Shaping a nanobody against a Zavarzinia monooxygenase

A phenylalanine on a beta strand is the landmark of this site on a monooxygenase from Zavarzinia. Around it, the target offers more strand backbone, hydrophobic isoleucines and a helix bearing a glutamine and a glutamate.

Target sequence: MSEAATRHEGPSNNMVGPVLRAGELADVIVEAIRRDNPDDDVNVIDKRAYLRVQVDGECVVRRATVEELLRRPFLMQEIEPILASFAGQIEATERYIRFFLDNRR

Starting nanobody: QVQLQESGGGLVQAGGSLRLSCAASGTIVSSNIMGWYRQAPGKERELVAGILTNGGTNYADSVKSRFTISRDNAKNTVYLQMNSLKPEDTAVYYCAALSFKYPITRYWGQGTQVTVSS

Here is the predicted structure of the unmutated complex.
């Protein structure tokens, strides 16, 4: 894990994740991503109006984690209005949103 | 009931262009994240391009700068303009809608074949 993260693979096209409009919810989603992808380096590029989140290969955010951080009920649907774009493929359910690459060659 | 119907596929020589259309029922295009996916023989279905309800777009790296996703909300239609086509673009192309209404649901079209000859 860490060995791959420290190698010079920097600008490879394996990075996935959301681009979020800046704001309170975006900050919470970024923290939830750090918690939900604990074995990964989560890189956040602050573009003032939005935050670009980058994780290698797979980036998941779970409803339960967001609810824990907000200390209130949360619907994954609340993410859509701040989702400006994303990299990778998207899978979404009531319990999580996952951004990922198809690595079947 | 969500209905998605692709059209515009066909056979084209390498270097050529095609424009795919996805006609959707109702107001689906304006209220869903829309995407084009493709599946080549023996491979998993992959995202080619997406367009969010706010108009934001994303592209697979393999098609970036060559393909453009767009939409016409009044016609409830999503397009994929494919330029500089390569044999590796050969696949069945699917239109998809991802609804963030309850429950979060993904809908697929029937697919349209694109074949790029060398």
């Amino acid at each position: 894990m860490s060995e791959a993260a420290t190698r010079h693979e920097g600008p490879s096209n394996n990075m996935v994740g959301p681009v979020l409009r800046a704001g309170e919810l975006a900050d919470v989603i970024v923290e939830a991503i750090r918690r939900d992808n604990p074995d990964d380096d989560v890189n956040v590029i602050d573009k003032r109006a939005y935050l670009r989140v980058q994780v290698d290969g797979e980036c998941v955010v779970r409803r339960a984690t967001v609810e824990e951080l907000l200390r209130r009920p949360f619907l994954m649907q609340e993410i859509e209005p701040i989702l400006a774009s994303f990299a990778g493929q998207i899978e979404a359910t009531e319990r999580y949103i996952r951004f990922f690459l198809d690595n079947r060659r | 009931q969500v209905q998605l119907q692709e059209s515009g596929g066909g056979l084209v020589q390498a270097g050529g262009s095609l424009r795919l259309s996805c006609a959707a029922s109702g107001t689906i295009v304006s209220s869903n994240i829309m995407g084009w996916y493709r599946q080549a023989p023996g491979k998993e279905r992959e995202l080619v391009a997406g367009i969010l309800t706010n108009g934001g777009t994303n592209y697979a790296d393999s098609v970036k700068s060559r393909f453009t996703i767009s939409r016409d909300n009044a016609k409830n239609t999503v397009y994929l303009q494919m330029n500089s086509l390569k044999p590796e673009d050969t696949a069945v192309y699917y239109c998809a809608a991802l609804s963030f209404k309850y429950p979060i649901t993904r809908y697929w079209g029937q697919g349209t074949q694109v074949t790029v000859s060398s």

Residues are numbered sequentially along each chain, not by an antibody scheme. At the start, the binder's CDR2 lay against target L83, S85 and the landmark F86, while CDR3 covered target Q77, E80 and much of the stretch from I90 to I97. Structures and effects on binding were all computed, not measured. Each variant was made from, and compared with, the best design so far, called the template.

The first mutation, F100Y, added a hydroxyl to a CDR3 ring nestled among target Q77, E80, A92 and I97. It was predicted to destabilize the complex severely. The variant could not be placed reliably on the target. The pocket probably lacked room for the hydroxyl, or a partner to repay the cost of burying it.

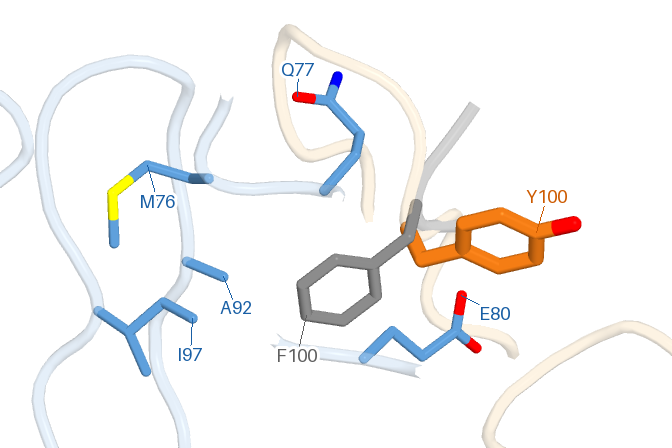
F100Y laid onto the template's pose, with the old side chain gray, the new one orange, and target M76, Q77, E80, A92 and I97 blue. Dashes in these pictures mark polar contacts in a single prediction; the text goes by what most predictions agree on, which may be fewer bonds.

I104L moved the branch point of a CDR3 residue that rested on target Q77, A92, T93 and E94 and hydrogen-bonded through its backbone to E94. This variant scored far below the template. No dependable binding mode emerged. Since leucine and isoleucine are isomers, shape seemed to matter here beyond hydrophobicity.

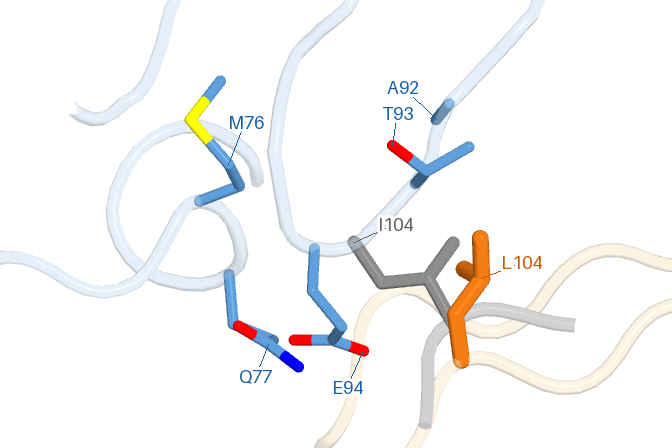
I104L laid onto the template's pose, near target Q77, A92, T93 and E94.

I104K put a lysine in place of the same isoleucine, beside the target's acidic E94. The mutation was predicted to be very harmful. The binder's placement became uncertain, suggesting that a possible salt bridge could not replace a compact nonpolar fit.

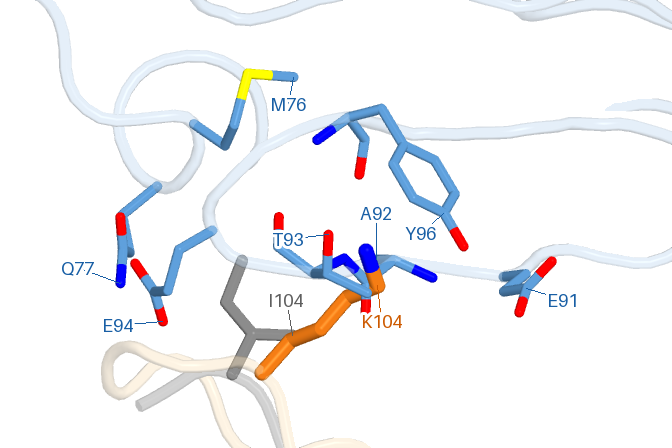
I104K laid onto the template's pose, near target Q77, E91, A92, T93 and E94.

L98A shortened a CDR3 leucine that leaned on target I90. The prediction was a strongly destabilized complex, with no trustworthy arrangement of the two chains. Alanine was probably too short to maintain that hydrophobic contact.

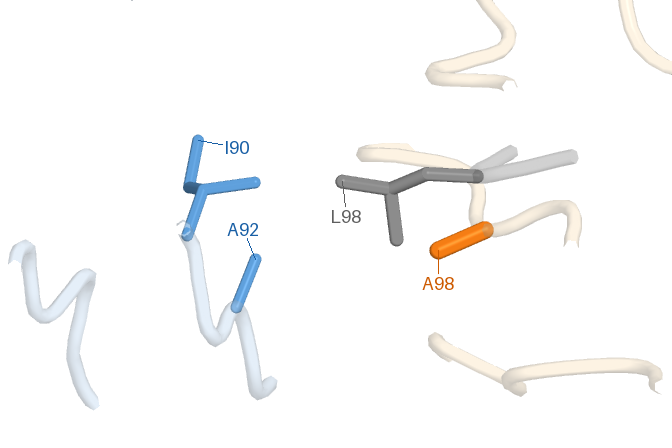
L98A with target I90 and A92.

K101H replaced a CDR3 lysine that only grazed target Q77 and E94. It scored far below the template. Histidine kept a faint contact with Q77, and the backbone of binder R45 gained a hydrogen bond to target Q89. Losing positive charge near E94 may have mattered, but the contacts did not explain so large a drop.

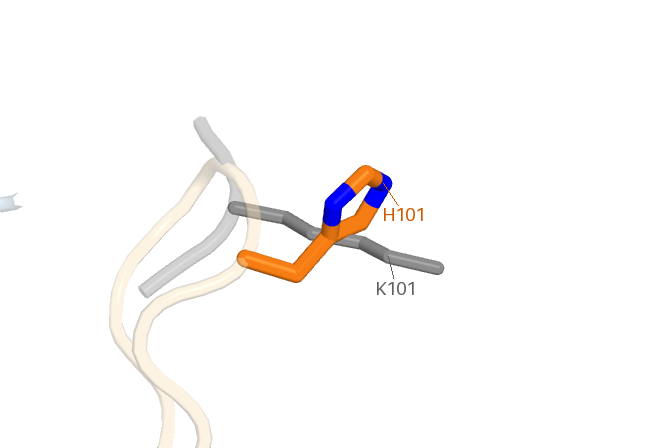
K101H, with no target residue close enough to be drawn.

In CDR2, T57I altered a threonine that brushed target S85. The mutation was predicted to stabilize the complex, and this variant became the template. Isoleucine touched S85 just as lightly, while the backbone of binder framework residue L47 gained a hydrogen bond to target Q89. The binder may have settled a little differently, though the local contacts offered no clear cause.

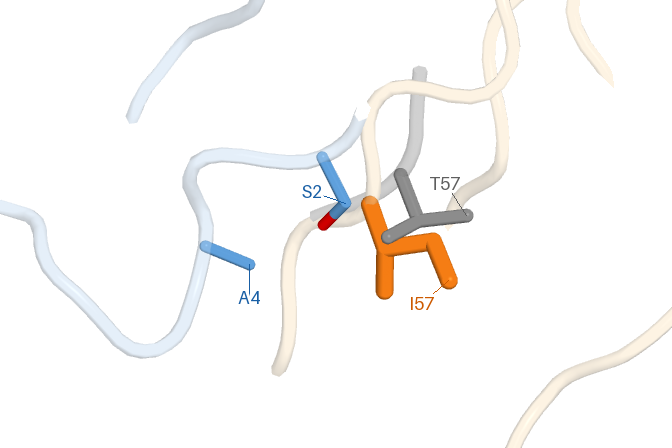
T57I with target S2 and A4.

T53I made the same substitution at a CDR2 position just within reach of target E80. It was predicted to be harmless but no improvement, so it was not kept. Isoleucine pressed more closely against E80, and binder P103 met target E94. Nonpolar contact with charged residues presumably earned little.

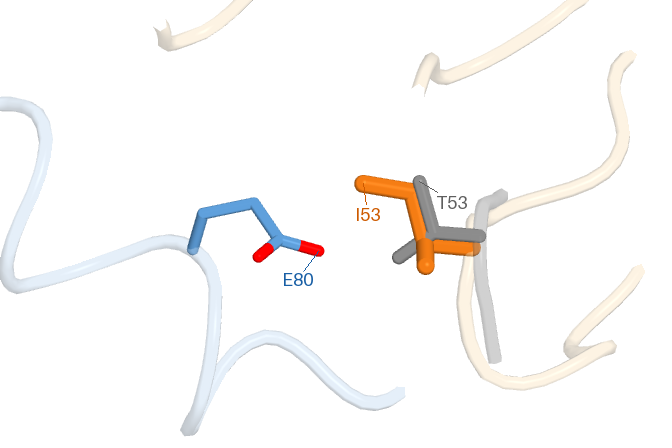
T53I with target E80.

L98W placed a large indole where the binder's leucine met target I90. This variant fell far below the template. Its position on the target was unresolved, probably because of crowding. Taken with L98A, the result suggested a space suited to a medium-sized side chain.

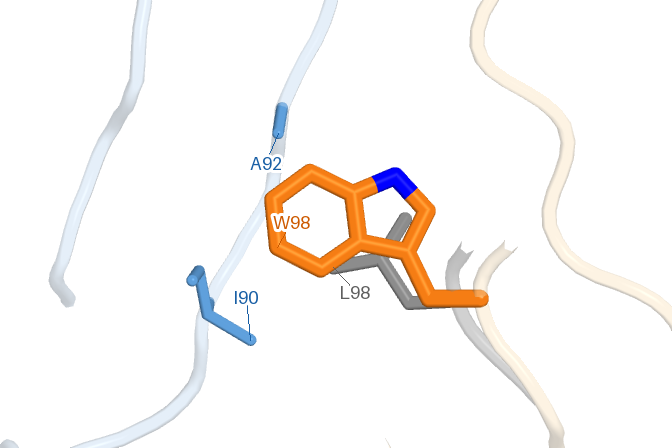
L98W laid onto the template's pose, near target I90 and A92.

I33A trimmed a CDR1 isoleucine in marginal contact with target E80 and L83. It was predicted to be highly harmful, and no convincing complex formed in the model. Such light contacts did not account for this, although the isoleucine may have braced the neighbouring binding loops.

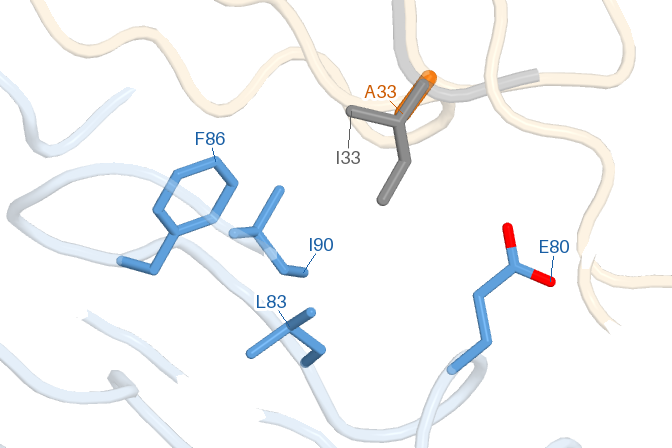
I33A laid onto the template's pose, near target E80, L83, F86 and I90.

I57M exchanged the binder's recently acquired isoleucine, which skimmed target S85, for a flexible methionine. The variant scored about level with the template, and isoleucine stayed. Methionine's backbone formed a hydrogen bond to S85. This peripheral position apparently accepted more than one hydrophobic shape.

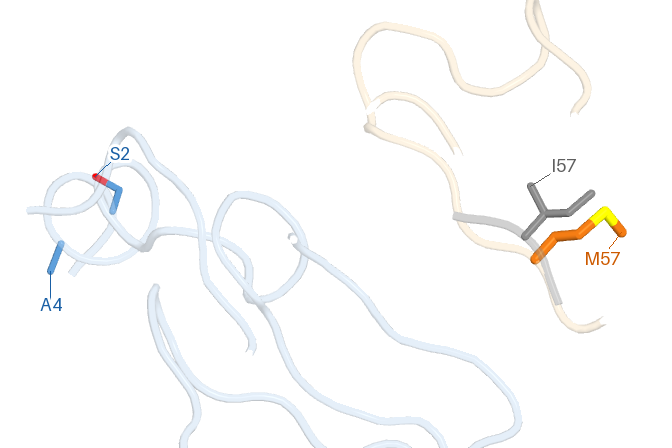
I57M with target S2 and A4.

G56S gave a side chain to a CDR2 glycine that lightly touched target A84. It was predicted to destabilize the complex. Serine made only glancing contact with A84 and S85, and hydrogen bonds disappeared between binder L47 and target Q89, binder N54 and target L83, and binder N58 and target G88. Glycine may have permitted a turn geometry that kept its neighbours aligned.

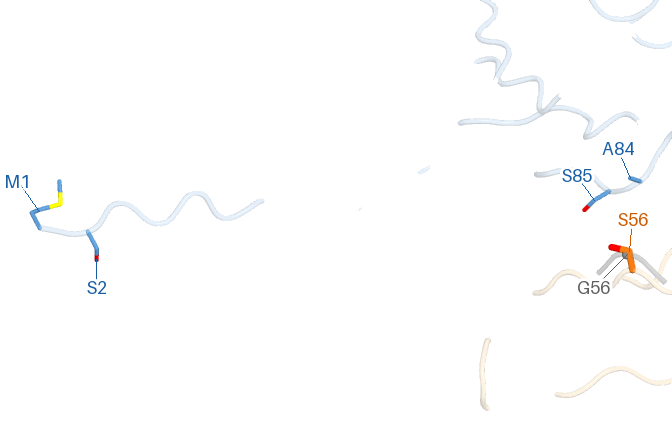
G56S with target M1, S2, A84 and S85.

F100L substituted an aliphatic side chain for the binder's ring among target Q77, E80, A92 and I97. The result ranked far below the template, without a reliable docking position. Leucine probably underfilled a pocket that had also disfavored tyrosine, pointing to a need for a plain aromatic ring.

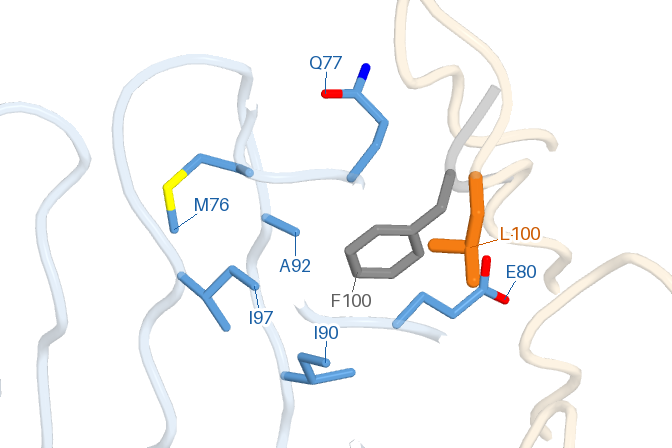
F100L laid onto the template's pose, near target Q77, E80, I90, A92 and I97.

L52T introduced a smaller, polar residue where a CDR2 leucine lay across target L83, S85 and F86. It was predicted to be helpful and joined T57I in the template. Threonine hydrogen-bonded to the backbone of target A84 and fitted against A84, S85 and F86. Binder I33 now reached target F86, and binder T53 settled against target E80 with a hydrogen bond, although the bond from binder L47 to target Q89 was lost. The shorter side chain likely let the loops draw closer while satisfying a backbone polar group.

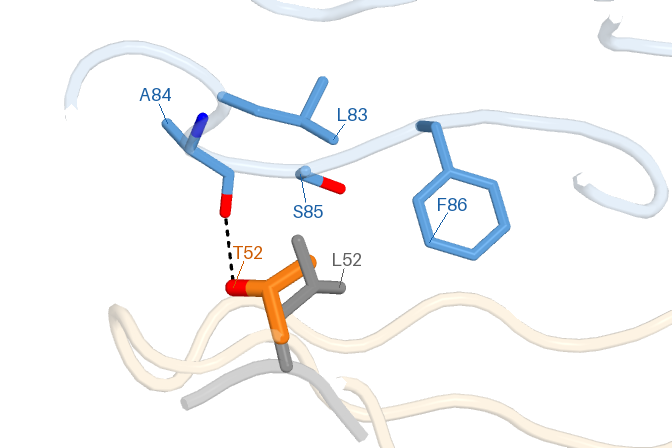
L52T with target L83, A84, S85 and F86.

I104V removed one carbon from the CDR3 isoleucine spanning target Q77, A92, T93 and E94. A large destabilization was predicted. Valine held on to A92, T93 and E94, including the backbone hydrogen bond, but no longer reached Q77. Binder L47 regained its bond to target Q89, while binder N58 lost one to target F86. Alongside leucine and lysine, valine suggested that both the reach and the branching of isoleucine mattered.

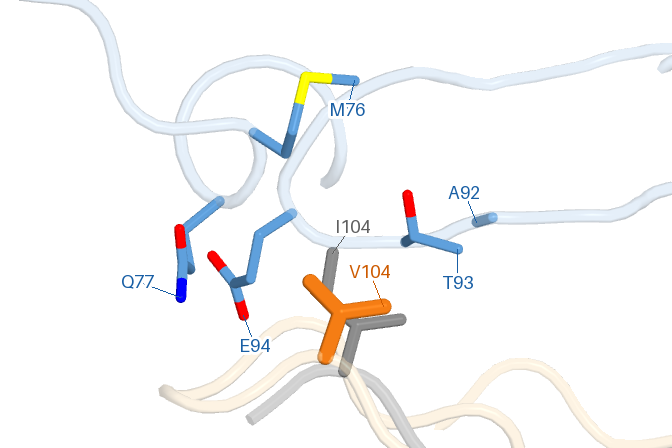
I104V with target M76, Q77, A92, T93 and E94.

N54A removed a CDR2 amide that hydrogen-bonded to the backbone of target P81 and L83. The mutation was predicted to be harmless, with no gain, and the template kept asparagine. Alanine tucked against target A84. Binder N58 lost its bond to target F86, but binder E44 no longer sat near the like-charged target D102. These changes may have cancelled out, particularly as hydrogen bonds that compete with water often yield little.

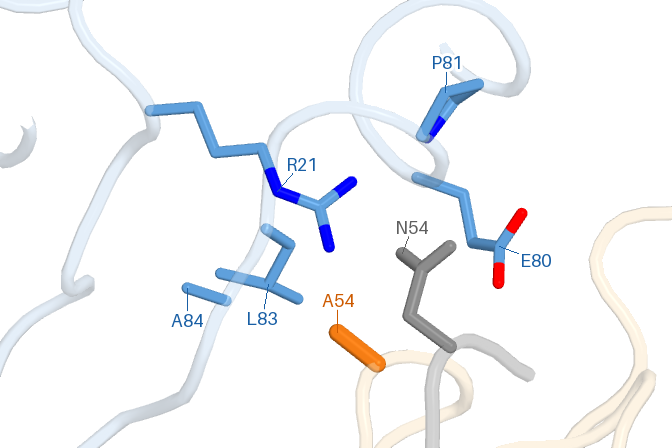
N54A with target R21, E80, P81, L83 and A84.

T52I replaced the binder threonine that bonded to target A84 and lay against S85 and F86. It scored far below the template. Isoleucine touched target L83, S85 and F86, as leucine had, without the A84 bond. Binder T53 lost its close fit with target E80, and binder N54 its bond to target P81, although binder E44 moved clear of target D102. Threonine's advantage therefore seemed to lie in its small size or hydroxyl, since isoleucine shares its beta branching.

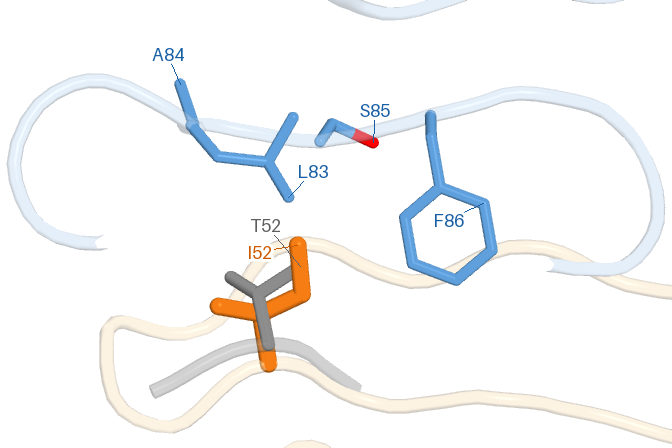
T52I with target L83, A84, S85 and F86.

N58F put an aromatic ring in place of a CDR2 asparagine that sat against target F86 and hydrogen-bonded to the backbone of F86 and G88. It was predicted to be severely harmful. No credible binding geometry was found, plausibly because the ring was bulkier and could not make the amide's bonds.

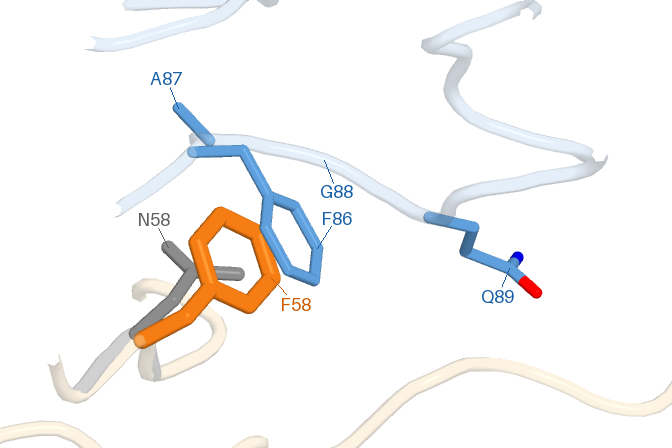
N58F laid onto the template's pose, near target F86, A87, G88 and Q89.

The best design carried L52T and T57I. It scored far above the starting nanobody, and its interface was predicted with confidence.

Final sequence: QVQLQESGGGLVQAGGSLRLSCAASGTIVSSNIMGWYRQAPGKERELVAGITTNGGINYADSVKSRFTISRDNAKNTVYLQMNSLKPEDTAVYYCAALSFKYPITRYWGQGTQVTVSS

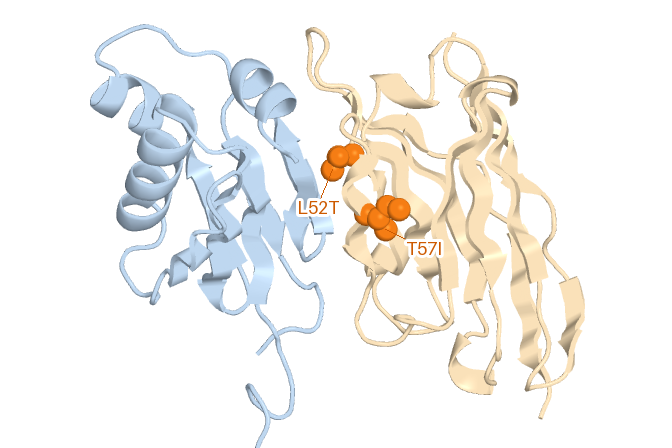
The final complex, with the target pale blue, the binder pale orange, and the side chains from L52T and T57I as orange spheres.

For this target, the predictions favored a closely fitted hydrophobic CDR3: a medium-sized leucine at binder position 98 against target I90, phenylalanine at 100 between the target's helix and strands, and isoleucine at 104 reaching from target Q77 to E94. In CDR2 they favored small polar side chains that bond to the target's backbone, especially binder T52 and N58, with glycine at 56 and isoleucine or methionine at 57. Binder positions 53 and 54 each tolerated the substitution tried, whereas I33 and K101 were best retained despite their sparse initial contacts. The changes to avoid, by these predictions, were resizing or reshaping the CDR3 anchors, adding polarity to them, and placing bulky nonpolar side chains at binder positions 52 and 58.